Swaps in a nanobody against an arginine transporter

The target was an arginine transporter from Rhodobacterales, possibly a single domain of it.

Target sequence: MRAAILGLSLTLMLGGVAPAQADAIKRACIDSGRTGANYALCGCIQSVANQTLSRSEQRKAASFFAEPHRAQEVRQSDRASDERFWTRYRQFGAVAQNACS

Starting nanobody, numbered sequentially along the chain: EVQLVESGGGLVQAGGSLRLFCAASGFTSSIDSFAWLRQAPGKRREWVAYISSGGIAQYADSVRDRFTISRDNAKNTVSLQMNSLKPEDTAIYFCAASTTRDPLYIGLEEAYDHWGQGTQVTVSS

A model of the two together, with the target as the first chain:
Amino acid sequence: MRAAILGLSLTLMLGGVAPAQADAIKRACIDSGRTGANYALCGCIQSVANQTLSRSEQRKAASFFAEPHRAQEVRQSDRASDERFWTRYRQFGAVAQNACS
Amino acid sequence: EVQLVESGGGLVQAGGSLRLFCAASGFTSSIDSFAWLRQAPGKRREWVAYISSGGIAQYADSVRDRFTISRDNAKNTVSLQMNSLKPEDTAIYFCAASTTRDPLYIGLEEAYDHWGQGTQVTVSS
Repeated sequence: MRAAILGLSLTLMLGGVAPAQADAIKRACIDSGRTGANYALCGCIQSVANQTLSRSEQRKAASFFAEPHRAQEVRQSDRASDERFWTRYRQFGAVAQNACS
Repeated sequence: EVQLVESGGGLVQAGGSLRLFCAASGFTSSIDSFAWLRQAPGKRREWVAYISSGGIAQYADSVRDRFTISRDNAKNTVSLQMNSLKPEDTAIYFCAASTTRDPLYIGLEEAYDHWGQGTQVTVSS
């Protein structure tokens, strides 16, 4: 509520604090415990995801941090929806690799 | 010349154990991560296990409670302890390494820029 007072009426919607799913990738990245998976790197990756993936795609991508074998299953799938997701996931990953290295 | 050389493969009965080793040599920069991948007859190569430079390990579901990856950074070696082996574990096992940090792709072949030639593991019933 008080975030709306900062003169960004659309930010009231954003300033209402992100829902539990808003930082799904950052949270999964930090929780993975991988070397180098700190707030700065994981935040950068989340920022790229916000520009390249839908909310539902971000949830699917976030699951790969805890379950990396799921990424391989999706990559190998012949289902059209999985192929479409994989194309977008690869684009996301390429942007994140360049931006967050 | 950069090399990864696997050893320790062989024939073992179901329920048995094997330990694979991989020695890395010729690297001019530090190795960020190691992984083991495997390829069963007629199947695509699949990711099995990963270990970061700090010793954080991750595993495919099919092996999580049976296999243990470990590394020795001073010797640039990685090992895979394989317990409770099943016939479906029969495969060529590849050691792989990455010299770049990439937290996104550890379950994929593309994350690894160096590969061994593989060592055969055969589990008989």

Every structure and outcome here reflects a computed prediction of the interface, and none was measured in the lab.

The first mutant carried S52Y, in CDR2 of the binder. The starting design, which served as the template, had no reliable placement on the target, so the serine had no contacts to assign. All told, the S52Y mutant was predicted to bind more weakly. It did not settle on the target either, which left no structural explanation for the cost of the larger side chain.

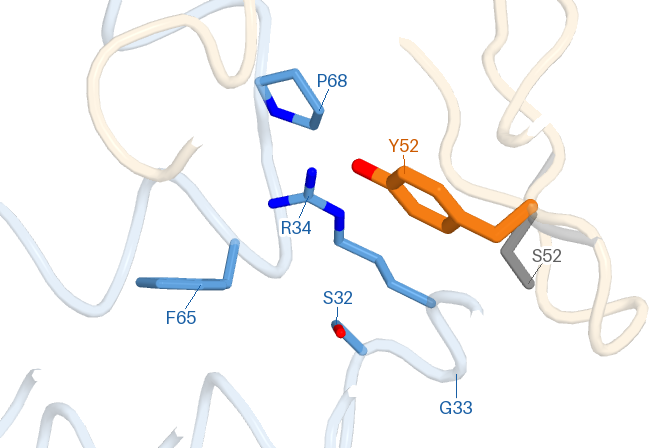
S52Y near target S32, G33, R34, F65 and P68, with the old binder laid onto the new pose, the old side chain gray, the new one orange and the target's residues blue. The close-ups each come from a single predicted structure, whose polar contacts are dashed; the text counts only contacts that most of the models share.

G54Y put a tyrosine two places further along CDR2, in place of a glycine whose partners were likewise unknown. With this swap, the complex was expected to be less stable. The pose stayed uncertain. The loop may have needed the backbone freedom of glycine, but there were no contacts to check that against.

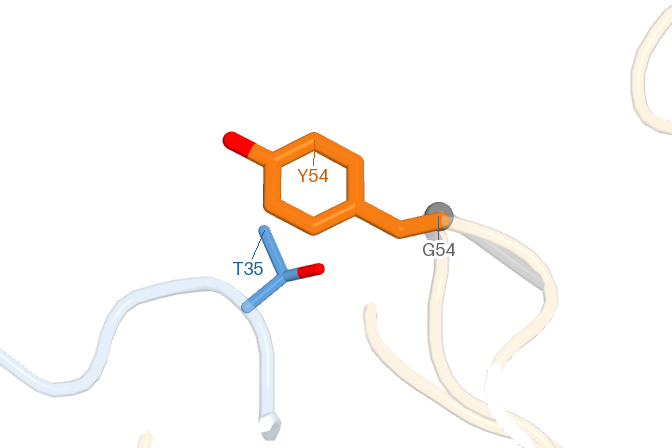
G54Y beside target T35, with the old binder laid onto the new pose.

Y105G removed an aromatic side chain from CDR3, again at a position without defined contacts. The swap rendered the binder less potent in the prediction than the template. No dependable pose emerged, so it was unclear whether the missing ring or the looser backbone mattered. The starting design remained the template.

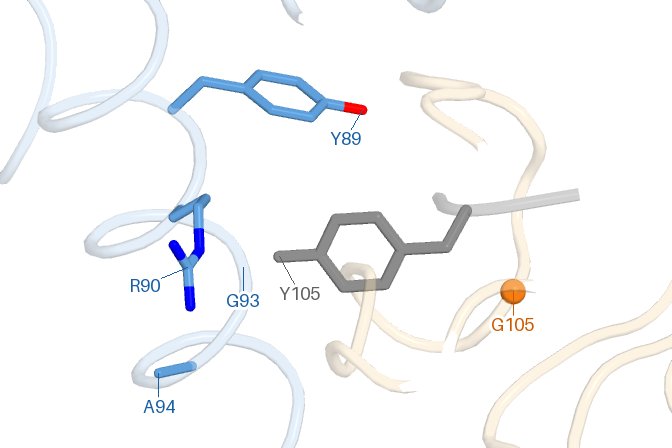
Y105G with target Y89, R90, G93 and A94.

P103T exchanged a CDR3 proline, also without assignable partners, for threonine. Set against the template, this mutant was predicted to bind far more tightly. The nanobody now took up a well-defined pose, in which the backbone of T103 hydrogen-bonded to target R34 and the residue rested against target L41 and I45. Proline restricts the backbone and has no amide hydrogen, so its removal probably let the loop adopt a shape that fitted this surface. The P103T mutant became the template.

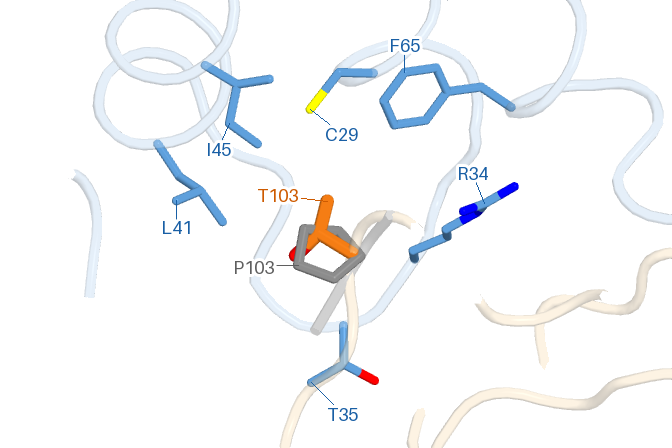
P103T among target C29, R34, T35, L41, I45 and F65.

E110L replaced a CDR3 glutamate that formed a salt bridge with target R75. Overall, the mutant was computed to bind much more weakly. The defined pose disappeared, leaving the leucine with no trustworthy contacts. A hydrocarbon side chain cannot balance the charge of an arginine, and the loss of that pairing was the likely cause.

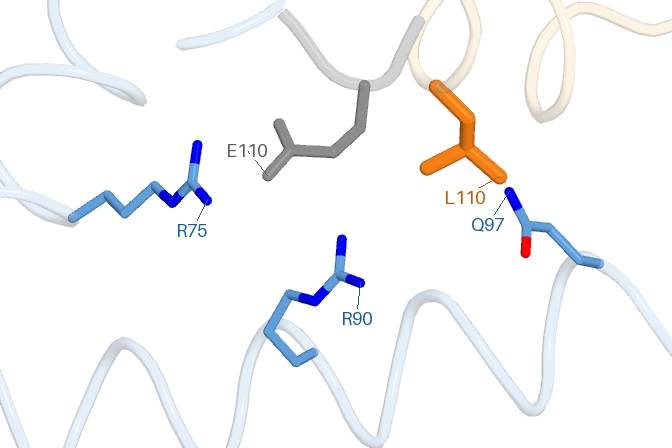
E110L with target R75, R90 and Q97, the mutant laid onto the earlier design's pose.

G107A added a methyl group to a CDR3 glycine that only grazed target P68 and Q72. Once the binder acquired it, the modelled complex was far less stable. The mutant could not be placed with any certainty. Such light contacts hardly explained so large an effect; perhaps there was no room for a side chain, or the loop needed backbone angles that favor glycine.

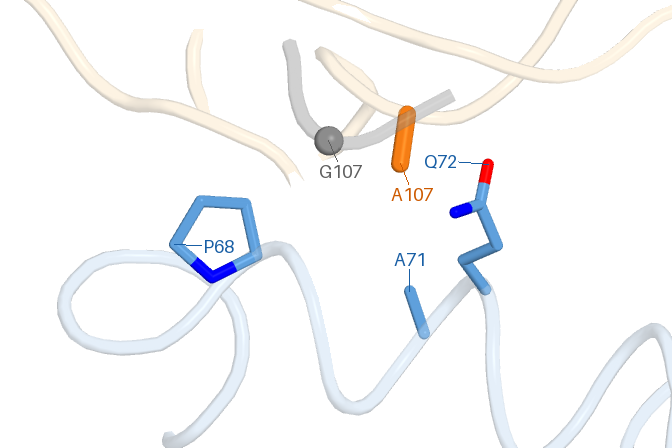
G107A next to target P68, A71 and Q72.

L108Y changed the neighboring leucine, which nestled against target A71, Q72 and W86. Relative to the template, the swap left the binder with much lower predicted affinity. There was no longer a convincing pose. The leucine seemed well matched to this largely nonpolar patch, and a longer, rigid ring with a hydroxyl at its tip plausibly did not fit.

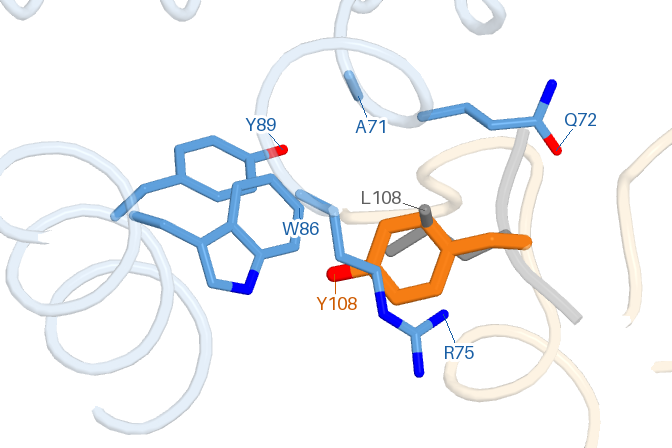
L108Y with target A71, Q72, R75, W86 and Y89.

D32H+S52T altered two loops together. In CDR1, D32 lay against target T35 and hydrogen-bonded to it, while S52 in CDR2 brushed target G33 and T35. Between this mutant and the template, the mutant was by far the weaker predicted binder. Its position on the target was unresolved. Histidine might have disturbed the hydrogen bond, or the branched threonine might have crowded the target loop, but the two effects could not be separated.

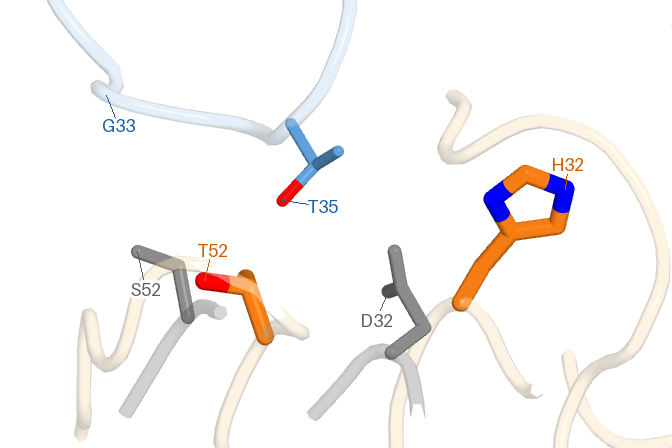
D32H+S52T beside target G33 and T35.

L104Y swapped a CDR3 leucine that sat among target I45, F65, F92 and G93, with its backbone hydrogen-bonded to target Y89. In sum, the mutant was predicted to bind far more weakly. It lost the defined pose. Those target residues made a hydrophobic pocket, which probably accepted a compact aliphatic group more readily than the extra length and polar hydroxyl of tyrosine.

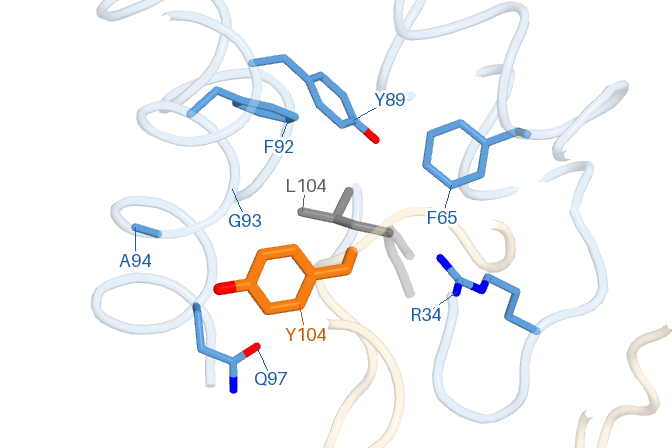
L104Y with target R34, F65, Y89, F92 and G93.

L104E+G107I put glutamate in place of that same pocket leucine, and isoleucine in place of the glycine that skimmed target P68 and Q72. Given both swaps, the complex was expected to be much less stable. No reliable contacts remained to inspect. Burying a carboxylate among phenylalanines is costly, and isoleucine was bulkier than the alanine already tried at binder position 107, so either swap could have been enough.

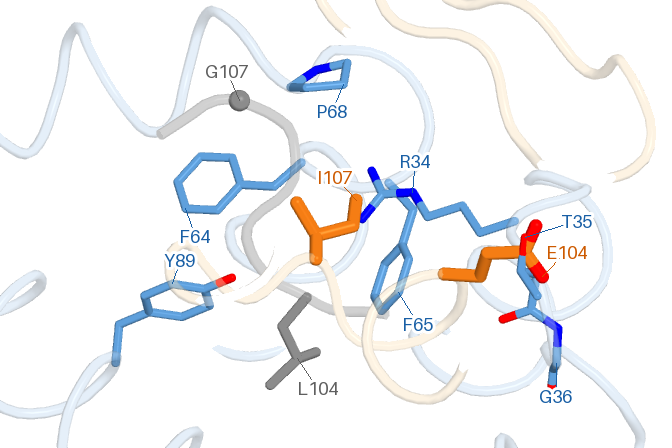
L104E+G107I near target R34, F64, F65, P68 and Y89, the mutant laid onto the earlier design's pose.

Y50T+L108S shortened two binder side chains. Y50 in CDR2 made only glancing contact with target R34 and T35, and L108 leaned on target A71, Q72 and W86. The pair made the binder, as modelled, far less potent than the template. Its placement became uncertain. Serine would cover little of the patch that leucine had occupied, which together with L108Y suggested a need for a medium-sized nonpolar residue, although Y50T may have contributed as well.

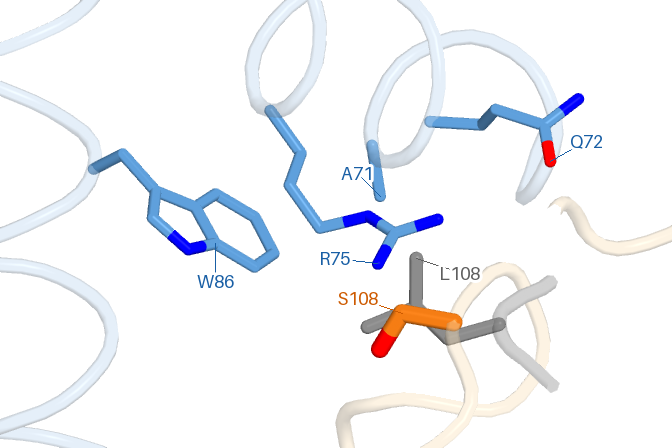
L108S with target A71, Q72, R75 and W86.

R101L, still on the P103T template, replaced a CDR3 arginine that lay along target T35 and G36. Compared with the template, this mutant came out weaker in predicted binding. The pose survived, but the leucine reached only target T35, and binder T103 lost its contact with target I45. The shorter side chain probably supported less of the target loop and let CDR3 shift. The arginine stayed.

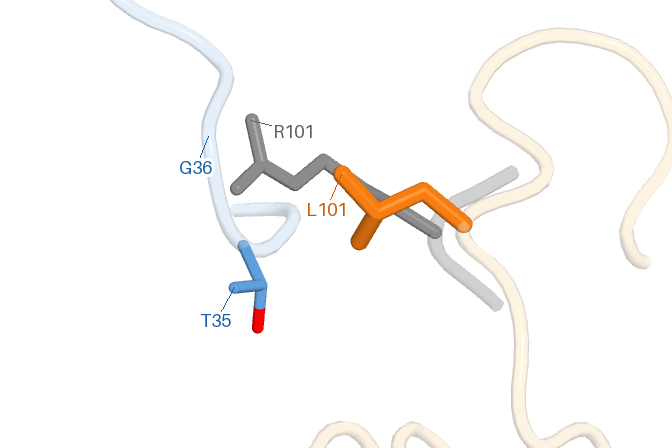
R101L beside target T35 and G36.

I56S exchanged a CDR2 isoleucine that touched target G33 for serine. All told, the mutant was predicted to bind more strongly. The serine kept that contact, while binder D32 gained a backbone hydrogen bond to target T35 and binder S52 came to rest against target R34. Since the gains lay elsewhere, the smaller residue may have allowed CDR1 and CDR2 to seat more closely on the target loop. The template now carried I56S+P103T.

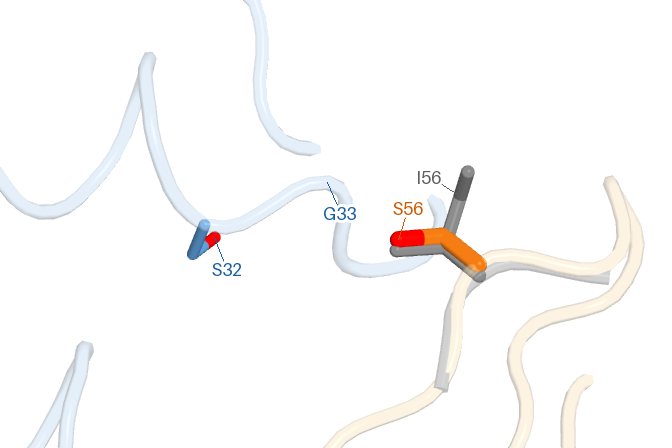
I56S next to target S32 and G33.

T103P restored the original proline in this new background, where the threonine contacted target L41 and made a backbone hydrogen bond to target R34. With proline back, the computed complex was far less stable. The defined pose vanished, even with serine at binder position 56. This mirrored P103T and supported the idea that proline kept CDR3 from its bound shape. The reversion was dropped.

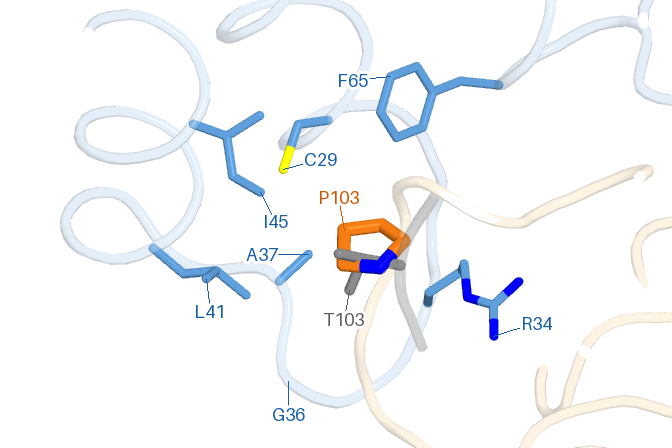
T103P among target C29, R34, A37, L41, I45 and F65.

S53Q+T103V paired a CDR2 swap with a different replacement for that threonine. Binder S53 hydrogen-bonded to target T35 through both backbone and side chain, and T103 engaged target R34 and L41. Together the swaps raised the binder's predicted affinity above the template's. Q53 kept the backbone bond and traded the side-chain bond for packing against target T35. V103 kept the threonine's contacts and added target A37. Further along CDR3, Y105 gained contact with target R90 and E110 formed a salt bridge to it, although L104 lost touch with target I45. Valine has nearly the shape of threonine without the hydroxyl, which plausibly suited these nonpolar neighbors, but neither swap was tried alone. Both entered the template.

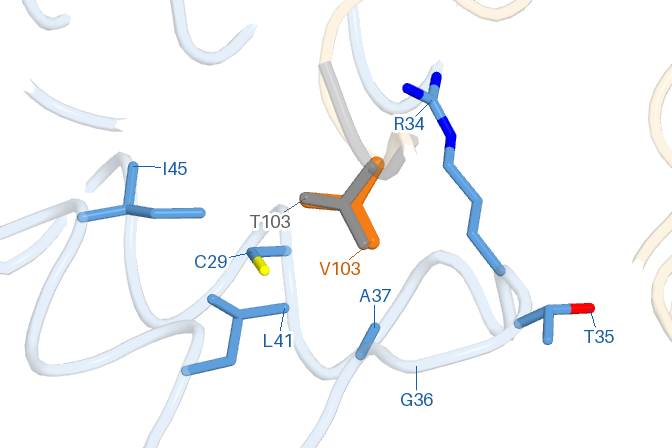
T103V with target C29, R34, A37, L41 and I45.

D32Y+I106V changed the CDR1 aspartate, which lay against target T35 and bonded to it through its own backbone, and trimmed a CDR3 isoleucine that contacted target R34 and P68. Side by side, mutant and template were predicted to bind about equally well. Both new residues kept the old contacts, and binder S52 gained one with target T35. A backbone hydrogen bond does not require a particular side chain, and valine preserves the branching of isoleucine, which may explain the tolerance. The template was left unchanged.

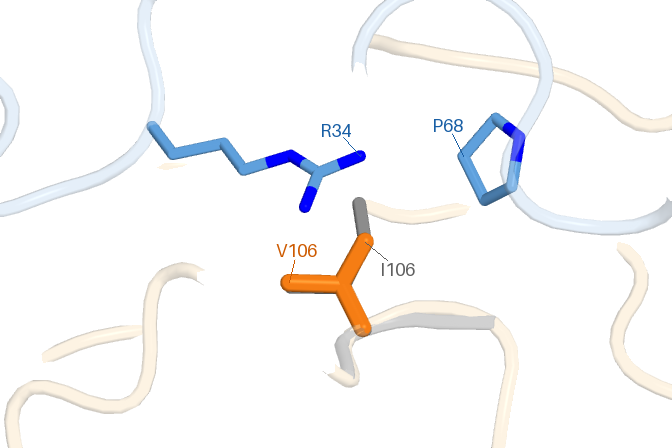
I106V beside target R34 and P68.

The best design overall differed from the start by S53Q+I56S+P103V. It had a confidently modelled interface and was predicted to bind far more strongly than the starting nanobody.

Final sequence: EVQLVESGGGLVQAGGSLRLFCAASGFTSSIDSFAWLRQAPGKRREWVAYISQGGSAQYADSVRDRFTISRDNAKNTVSLQMNSLKPEDTAIYFCAASTTRDVLYIGLEEAYDHWGQGTQVTVSS

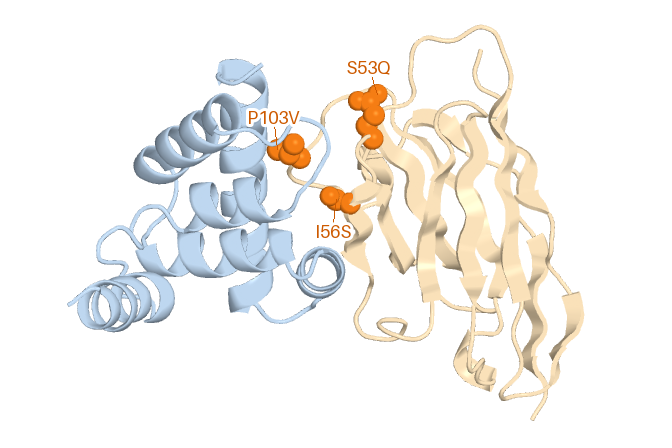
The whole final complex, with the target pale blue, the binder pale orange and the side chains changed by S53Q+I56S+P103V as orange spheres.

Above all, the predictions favored a CDR3 that could lay medium-sized aliphatic side chains against the target's helices. Binder position 103 worked with threonine or valine, which allowed a backbone hydrogen bond to target R34 and packing against target L41. Leucine was preferred at 104, against target F65 and F92, and at 108, against target A71, Q72 and W86. Between them, binder Y105 covered target Y89 and R90, isoleucine or valine at 106 met target R34 and P68, and glycine was preferred at 107. Glutamate at 110 supplied the negative charge for target R75 and R90.

Around the target loop from G33 to G36, the predictions favored close packing and hydrogen bonds involving backbone atoms. Binder D32, Y50, S52 and Q53 provided these, with a small serine preferred at 56 and the long arginine at 101. Binder Q58 added hydrogen bonds to target R34 and F65, and framework residues R44, R45, W47 and D61 met the target between E67 and Q76, although these positions were never varied and their preferences remained unknown.

The clearest things to avoid in the binder, by these predictions, were proline at 103, even a small side chain at 107, tyrosine at 104 or 108, and leucine in place of the charged residue at 110 or, less severely, 101. A charge at 104 and a small polar residue at 108 also looked unfavorable, though each was seen only alongside another swap.